Side-chain substitutions in a minibinder against a PadR regulator

The starting design is a 69-residue minibinder that lays its second helix against a helix of the target, a transcription regulator PadR N-terminal domain-containing protein from Actinomycetes. Every structure and outcome here is a computed prediction, not a lab result.

Target sequence: MSLRYALLALLTAGPLTGYDAAKRFGGSVGHVWHAPDSQIYPELRRMEKDGLIQGEQVRWGPRSTKTQYSITDDGIAAFRAWMNTPLDHAPERDAHHMQAAYFEWADPDRAREILHKHIEYYSTQVELLTAVRDGIKAGTDPAIVRRLDHYPAHEHARIIAYKAYTYDGMIARSRSEIDWAHKGLALLDELAGTESSPPDHDDDSATEHPVAPRS

Starting binder: SEQERVARELQEALRAAGYPDAVVVPSEDDPDGMTVDVRVTVNGKVIDDETLTLFEALYWRKRLRAALQ

Backbone model:
Amino acid sequence: MSLRYALLALLTAGPLTGYDAAKRFGGSVGHVWHAPDSQIYPELRRMEKDGLIQGEQVRWGPRSTKTQYSITDDGIAAFRAWMNTPLDHAPERDAHHMQAAYFEWADPDRAREILHKHIEYYSTQVELLTAVRDGIKAGTDPAIVRRLDHYPAHEHARIIAYKAYTYDGMIARSRSEIDWAHKGLALLDELAGTESSPPDHDDDSATEHPVAPRS
Amino acid sequence: SEQERVARELQEALRAAGYPDAVVVPSEDDPDGMTVDVRVTVNGKVIDDETLTLFEALYWRKRLRAALQ
């Protein structure tokens, strides 16, 4: 997803400073898209140059200002055009799943530790995403409250429904990762009961092959 | 709010883990409630002073609770 369109999406809920936009990418929306500050501020400047957003200096304390950005009519048109464009799918790269495919190269106790950490990570993600989704549905999540304040009341149910739908998808994906890791632990227990030999390759000291896995 | 709940629960977990002077509060100037501030003091000396996302705080709480079981 283009960083530009993610920033335009945030600005459809009202003006934001560059700091506010960066904070949302550094924290709360990182589950969908993550971008470092080093990419966010230059993109905001390009979007302003392109007329998609407009900067205004706002007071920050008695002696300083910050730039607050607002989406323009051209920015709204660009965002709407993007929202009506089907996106191509990209191949996913998942180092955790790749590593698991080669667990015969790992110490079984280390492989169990890796899977337990995977469960810890995604269990935490499920807890957080569930809390946010429930707050969205109840109208108490701070970000949804700010968004709804920017739109007429008759649009609120539809806005909430799409946000909750997105979070339901992320929760389901995280639960699938937990289930996958539990199946991996069960597999490791099964294979320990059937004592396996290490895969038979790279045991010859006369070659410069990678170290052969041990089981 | 979730920010307040997460702050309270991490503070409780830290105190149960042996840090009775740990303070965790919602971050100031955080309108979306995305972070908490942690300050851990041992014998009058600050040993940790940081801002955490809600994910990081919940993850730390989980590990602290697991260590006590």

On that second helix, binder L54, F55, L58, Y59 and K62 rest against the target stretch from E120 to L128, while R61 and R63 form salt bridges with target E127 and E120, respectively. The binder's first helix reaches target E127 and A131, and a binder loop lies beside target K23 and R24. Each variant is built on the running best, initially this design.

Carrying F55G, the binder is predicted to bind less well than the start. The phenylalanine sits against target Y121, T124, Q125 and L128, and with glycine the binder has no reliable placement. Removing the ring probably costs buried surface, and glycine may also destabilize the helix.

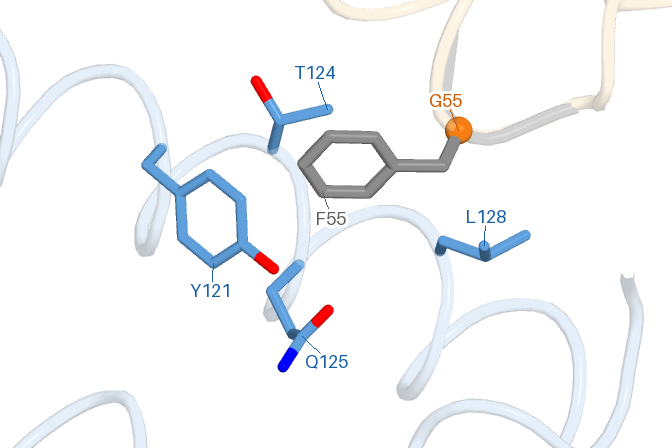
F55G overlaid on the earlier pose, with the old side chain gray, the new residue orange and target Y121, T124, Q125 and L128 blue. Dashes in these pictures mark polar contacts in a single prediction; only those that persist from model to model count as bonds in the text.

Engineered into the running best, A66R loosens predicted binding. This second-helix alanine has no consistent contact with the target, and the arginine variant yields no trustworthy bound structure, so the contacts do not explain the loss.

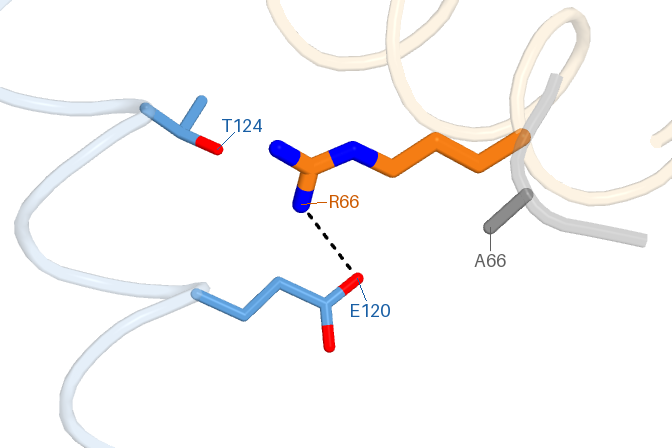
A66R shown with target E120 and T124.

L54F, in the binder's second helix, disfavors binding in the prediction. Leucine leans on target L128, whereas the phenylalanine variant cannot be placed with confidence. Both side chains are hydrophobic, so the difficulty may be the ring's greater bulk or flat shape.

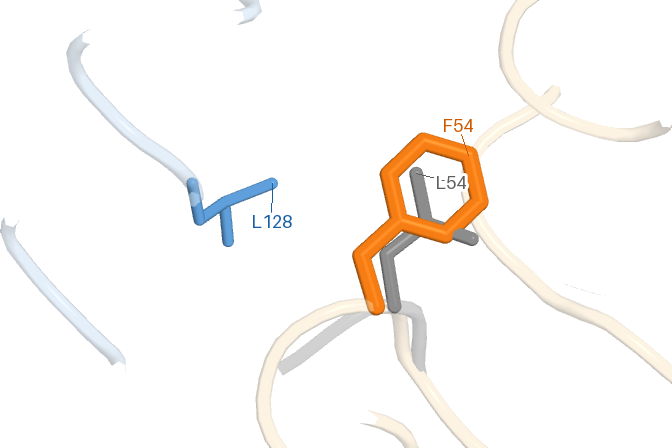
L54F overlaid on the earlier pose, beside target L128.

One would expect the F55L variant to bind more weakly than the running best. The ring's fit against target Y121, T124, Q125 and L128 gives way to an uncertain pose. Leucine is nonpolar and comfortable in a helix, which suggests that those qualities alone are not enough here.

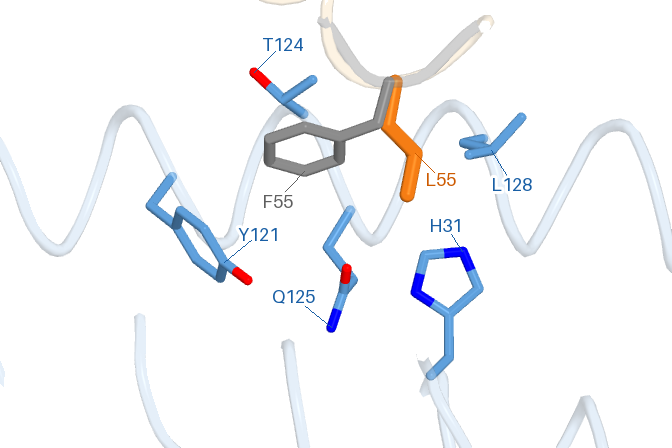
F55L overlaid on the earlier pose, with target H31, Y121, T124, Q125 and L128.

Were the binder to take on F55M, the predicted result would be weaker binding. No dependable pose emerges to show methionine covering the target patch between Y121 and L128. A flexible chain may be a poor replacement for a broad, rigid ring.

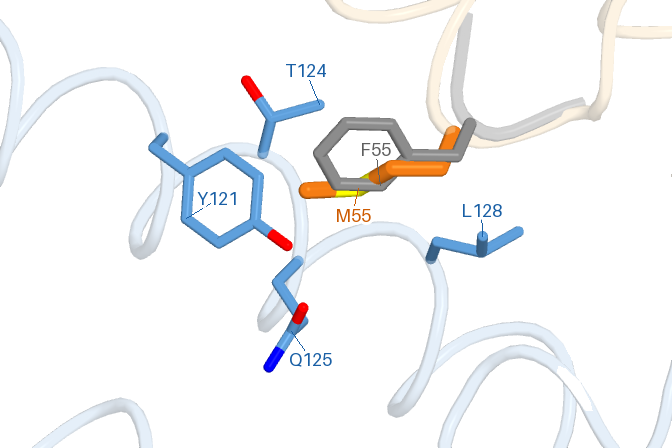
F55M among target Y121, T124, Q125 and L128.

With Y59L in its second helix, the binder improves in predicted binding, and this variant becomes the running best. Tyrosine hydrogen-bonds to target E120 and lies against E120 and T124; leucine keeps the packing with E120 but gives up the hydrogen bond. Elsewhere, binder R63 gains packing against E120 and binder D32 loses touch with target A143. The smaller side chain may let its neighbors settle better, outweighing a hydrogen bond that has to compete with water.

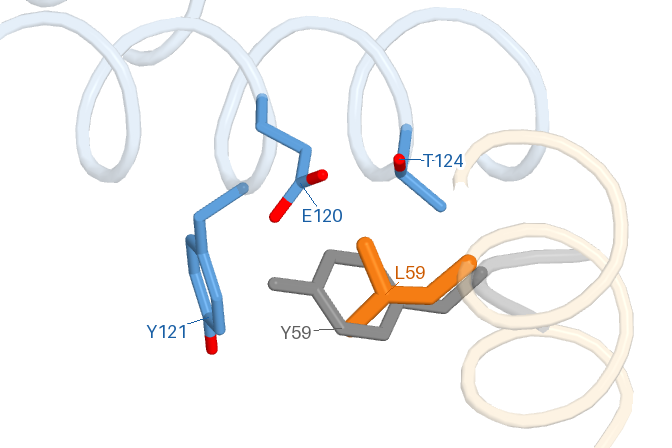
Y59L with target E120, Y121 and T124.

Introduced alongside L59, K62R tightens modelled binding and is carried forward. Lysine simply rests on target T124. Arginine hydrogen-bonds to T124 and to the backbone of target S123, lies against S123, and forms a salt bridge with target E127. The charge is the same, so the gain likely comes from the guanidinium group, whose spread of donors can engage several partners at once.

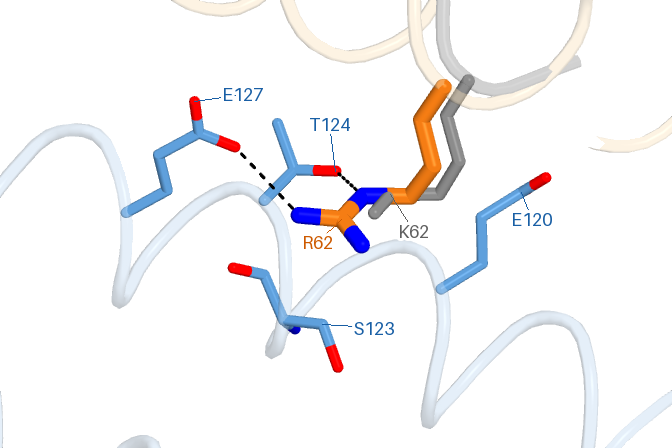
K62R with target E120, S123, T124 and E127.

F55M, now in the binder containing L59 and R62, disfavors predicted binding. This time methionine reaches the same target residues as phenylalanine, Y121, T124, Q125 and L128, while binder L59 gains contact with Y121 and binder R62 adds packing against T124. The contacts alone do not account for the drop; perhaps methionine touches the same surface without fitting it as closely.

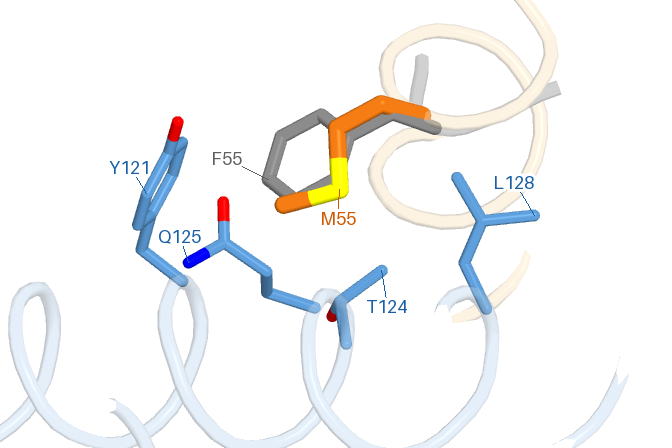
F55M shown against target Y121, T124, Q125 and L128.

The L58T variant is expected to bind far more weakly than the running best. Leucine extends from the second helix onto target E127 and L128, and with threonine the binding arrangement is unresolved. Threonine is shorter, more polar and branched next to the backbone, so it could compromise both the packing and the helix.

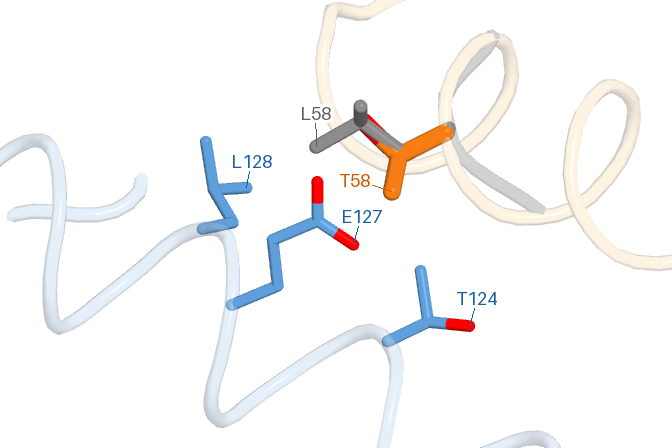
L58T overlaid on the earlier pose, with target T124, E127 and L128.

If the binder took on F55K, the computed result would be a large loss of binding. Where phenylalanine covers target Y121, T124, Q125 and L128, lysine leaves the binder without a convincing pose. Burying a charge on this uncharged patch would presumably add a penalty to the loss of the ring.

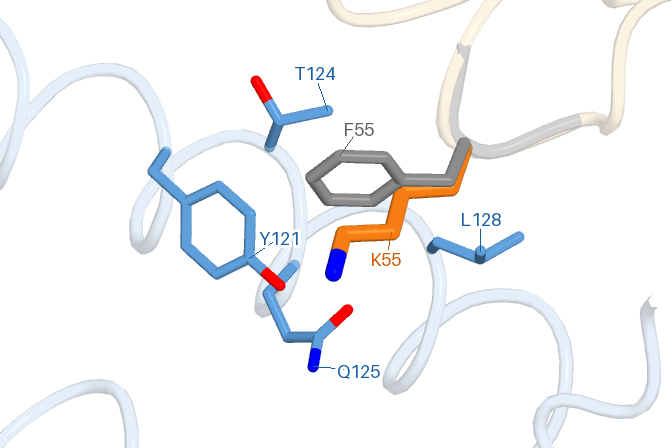
F55K overlaid on the earlier pose, with target Y121, T124, Q125 and L128.

Carrying P31F, the binder is about unchanged in predicted binding, so proline stays. This loop proline only grazes target R24 and P142, while phenylalanine settles against target D20 and R24. Those charged neighbors may offer a ring little reward, or any gain may be offset by losing proline's rigidity.

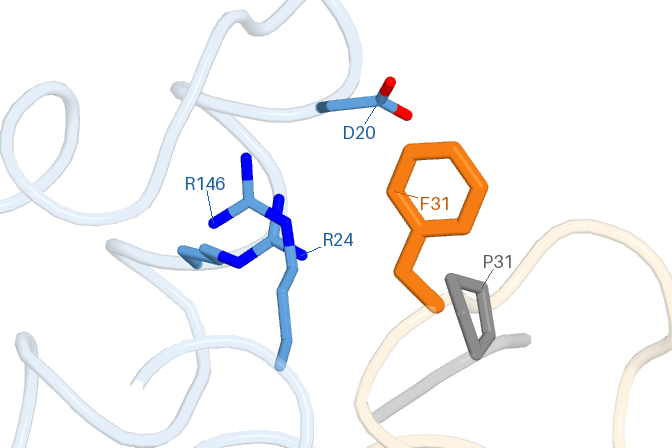
P31F with target D20, R24 and R146.

Built into the running best, L58E greatly loosens predicted binding. Leucine's packing against target E127 and L128 is replaced by a poorly defined complex. Glutamate would bring a negative charge beside E127, a likely source of repulsion. Since it suits helices reasonably well, the problem it shares with threonine is probably lost nonpolar contact.

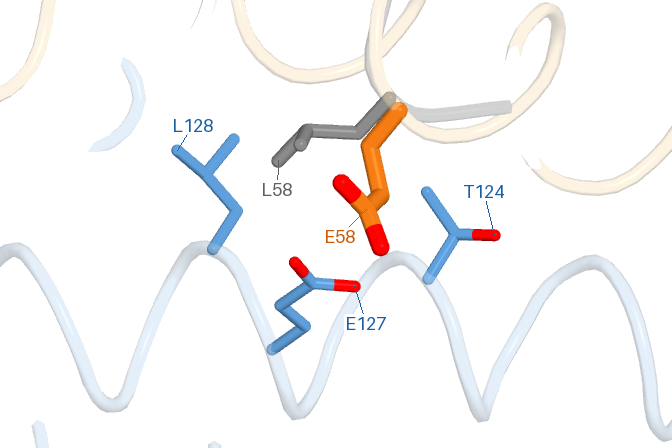
L58E overlaid on the earlier pose, with target T124, E127 and L128.

L59R, within the binding helix, strongly disfavors computed binding. In this comparison leucine touches target T124 as well as E120. Arginine forms a salt bridge with E120 and lies against target Y121 and T124, and binder R62 adds packing on T124. However, binder R63 loses its own salt bridge and packing with E120, along with its closeness to the like-charged target K117. The new arginine appears to displace R63, so its salt bridge may come at the expense of a better arrangement.

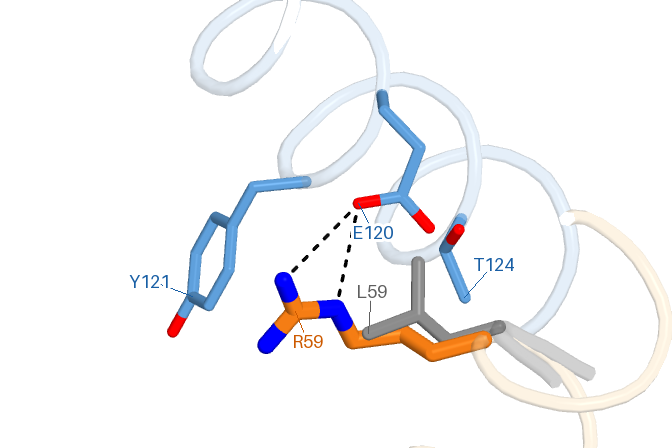
L59R with target E120, Y121 and T124.

One would expect M34D to make the binder hold the target much more weakly. In the running best, this loop methionine lies across target K23, R24 and G27; the aspartate variant has no reliable pose. An acid might seem a natural partner for those basic residues, but methionine may be using their nonpolar stems and the exposed surface at glycine, which a short, charged side chain would cover poorly.

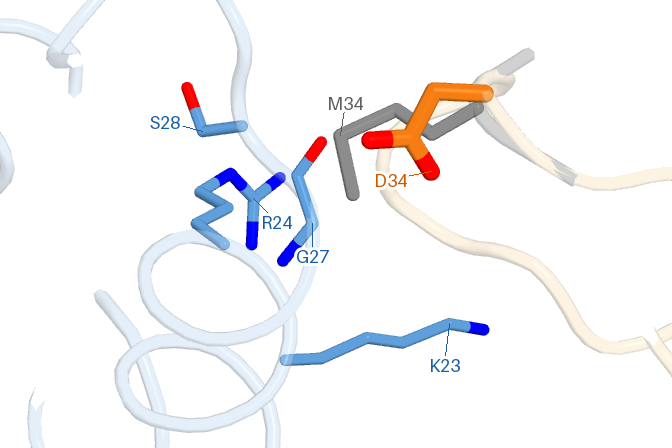
M34D overlaid on the earlier pose, with target K23, R24, G27 and S28.

Were the binder to adopt F55Y, predicted binding would fall sharply. Tyrosine retains phenylalanine's contacts with target Y121, T124 and Q125 but loses L128. Binder L59 also loses target T124, binder R62 its hydrogen bond to the target S123 backbone, and binder R63 its packing against target E120. Accommodating the added hydroxyl plausibly shifts the ring and disturbs the fit along the helix.

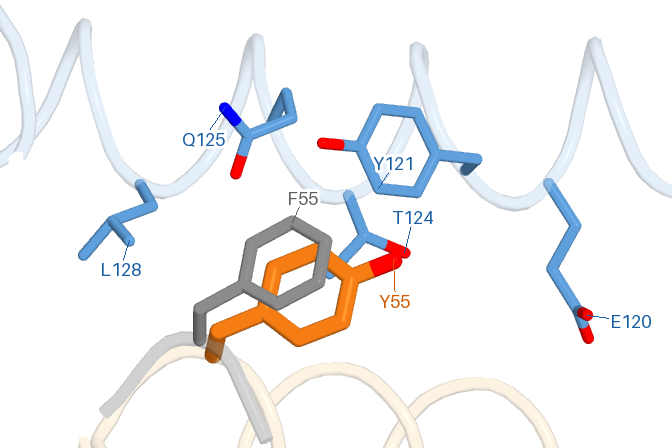
F55Y with target E120, Y121, T124, Q125 and L128.

With E2L, the binder is predicted to bind better, and the substitution joins the running best. Near the start of the first helix, glutamate touches target A131, while leucine reaches both A131 and V132. These are nonpolar residues, so a hydrocarbon side chain probably suits them better than a carboxylate.

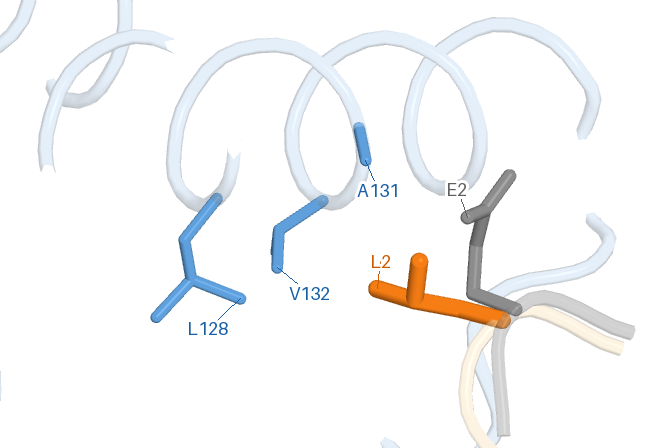
E2L with target L128, A131 and V132.

Placed in the running best, D29H roughly preserves modelled binding and is not kept. The loop aspartate by now only brushes target K23, and histidine makes a backbone hydrogen bond to it. Such a bond at the exposed rim may be worth little.

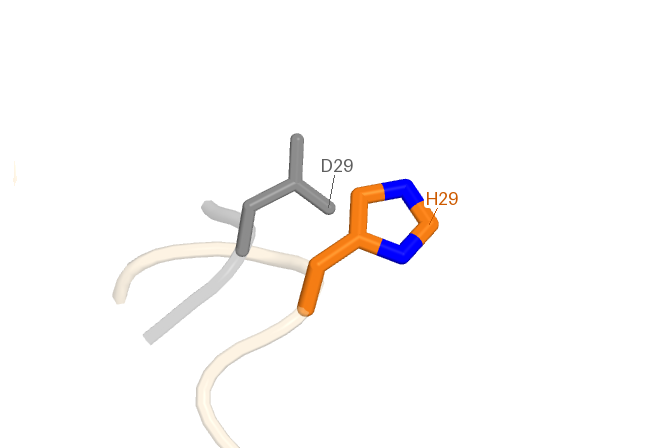
D29H, with no target residue close enough to be drawn.

S27P, in the binder's loop, has an essentially neutral influence on predicted binding, and serine is retained. Neither residue makes a lasting contact with the target, and the loop seems to tolerate the stiffer backbone without benefiting.

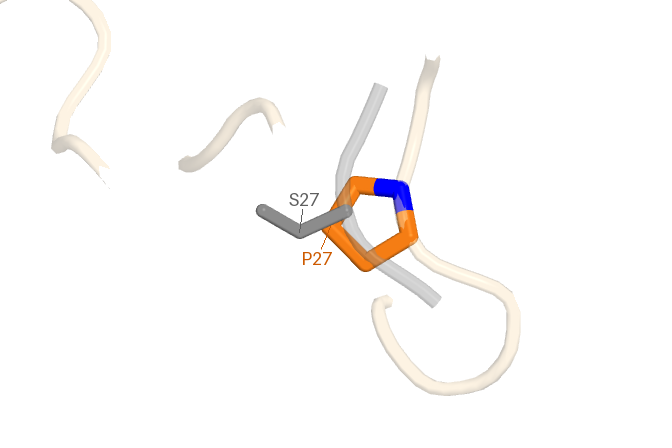
S27P, with no target residue near enough to appear.

The best design overall combines E2L, Y59L and K62R. It ranks far above the start in predicted binding, and its interface is modelled with confidence.

Final binder: SLQERVARELQEALRAAGYPDAVVVPSEDDPDGMTVDVRVTVNGKVIDDETLTLFEALLWRRRLRAALQ

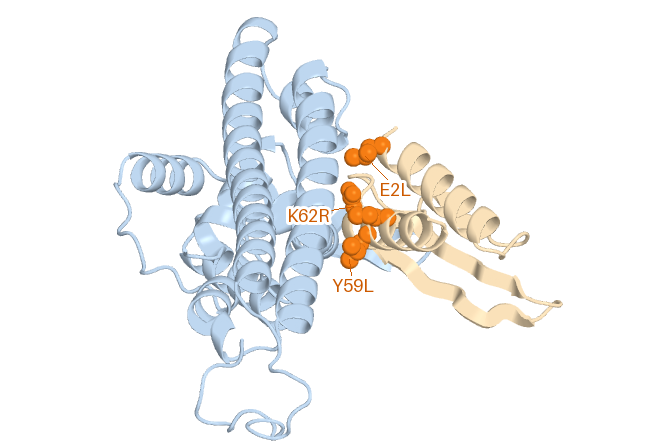
The final complex, with the target pale blue, the binder pale orange and the side chains that differ from the start as orange spheres.

For this target, the predictions favor a binder helix with a closely fitted nonpolar face against target Y121, T124, Q125 and L128. Binder position 55 does best with phenylalanine, ahead of glycine, leucine, methionine, lysine and even tyrosine. Leucine is preferred at binder 54 over phenylalanine, at 58 over threonine or glutamate, and at 59 over tyrosine or arginine.

Around that face, the favored design has arginine at binder 62 to engage target S123, T124 and E127. Binder R61 and R63 pair with target E127 and E120, though neither is varied here. Farther out, the predictions prefer leucine at binder 2 against target A131 and V132, and methionine over aspartate at binder 34 beside target G27, while the substitutions tried at binder loop positions 27, 29 and 31 make little difference. Above all, they argue against polar or charged groups at binder 55 and 58, an acid at 34, and a positive charge at 59 that could compete with binder R63 for target E120.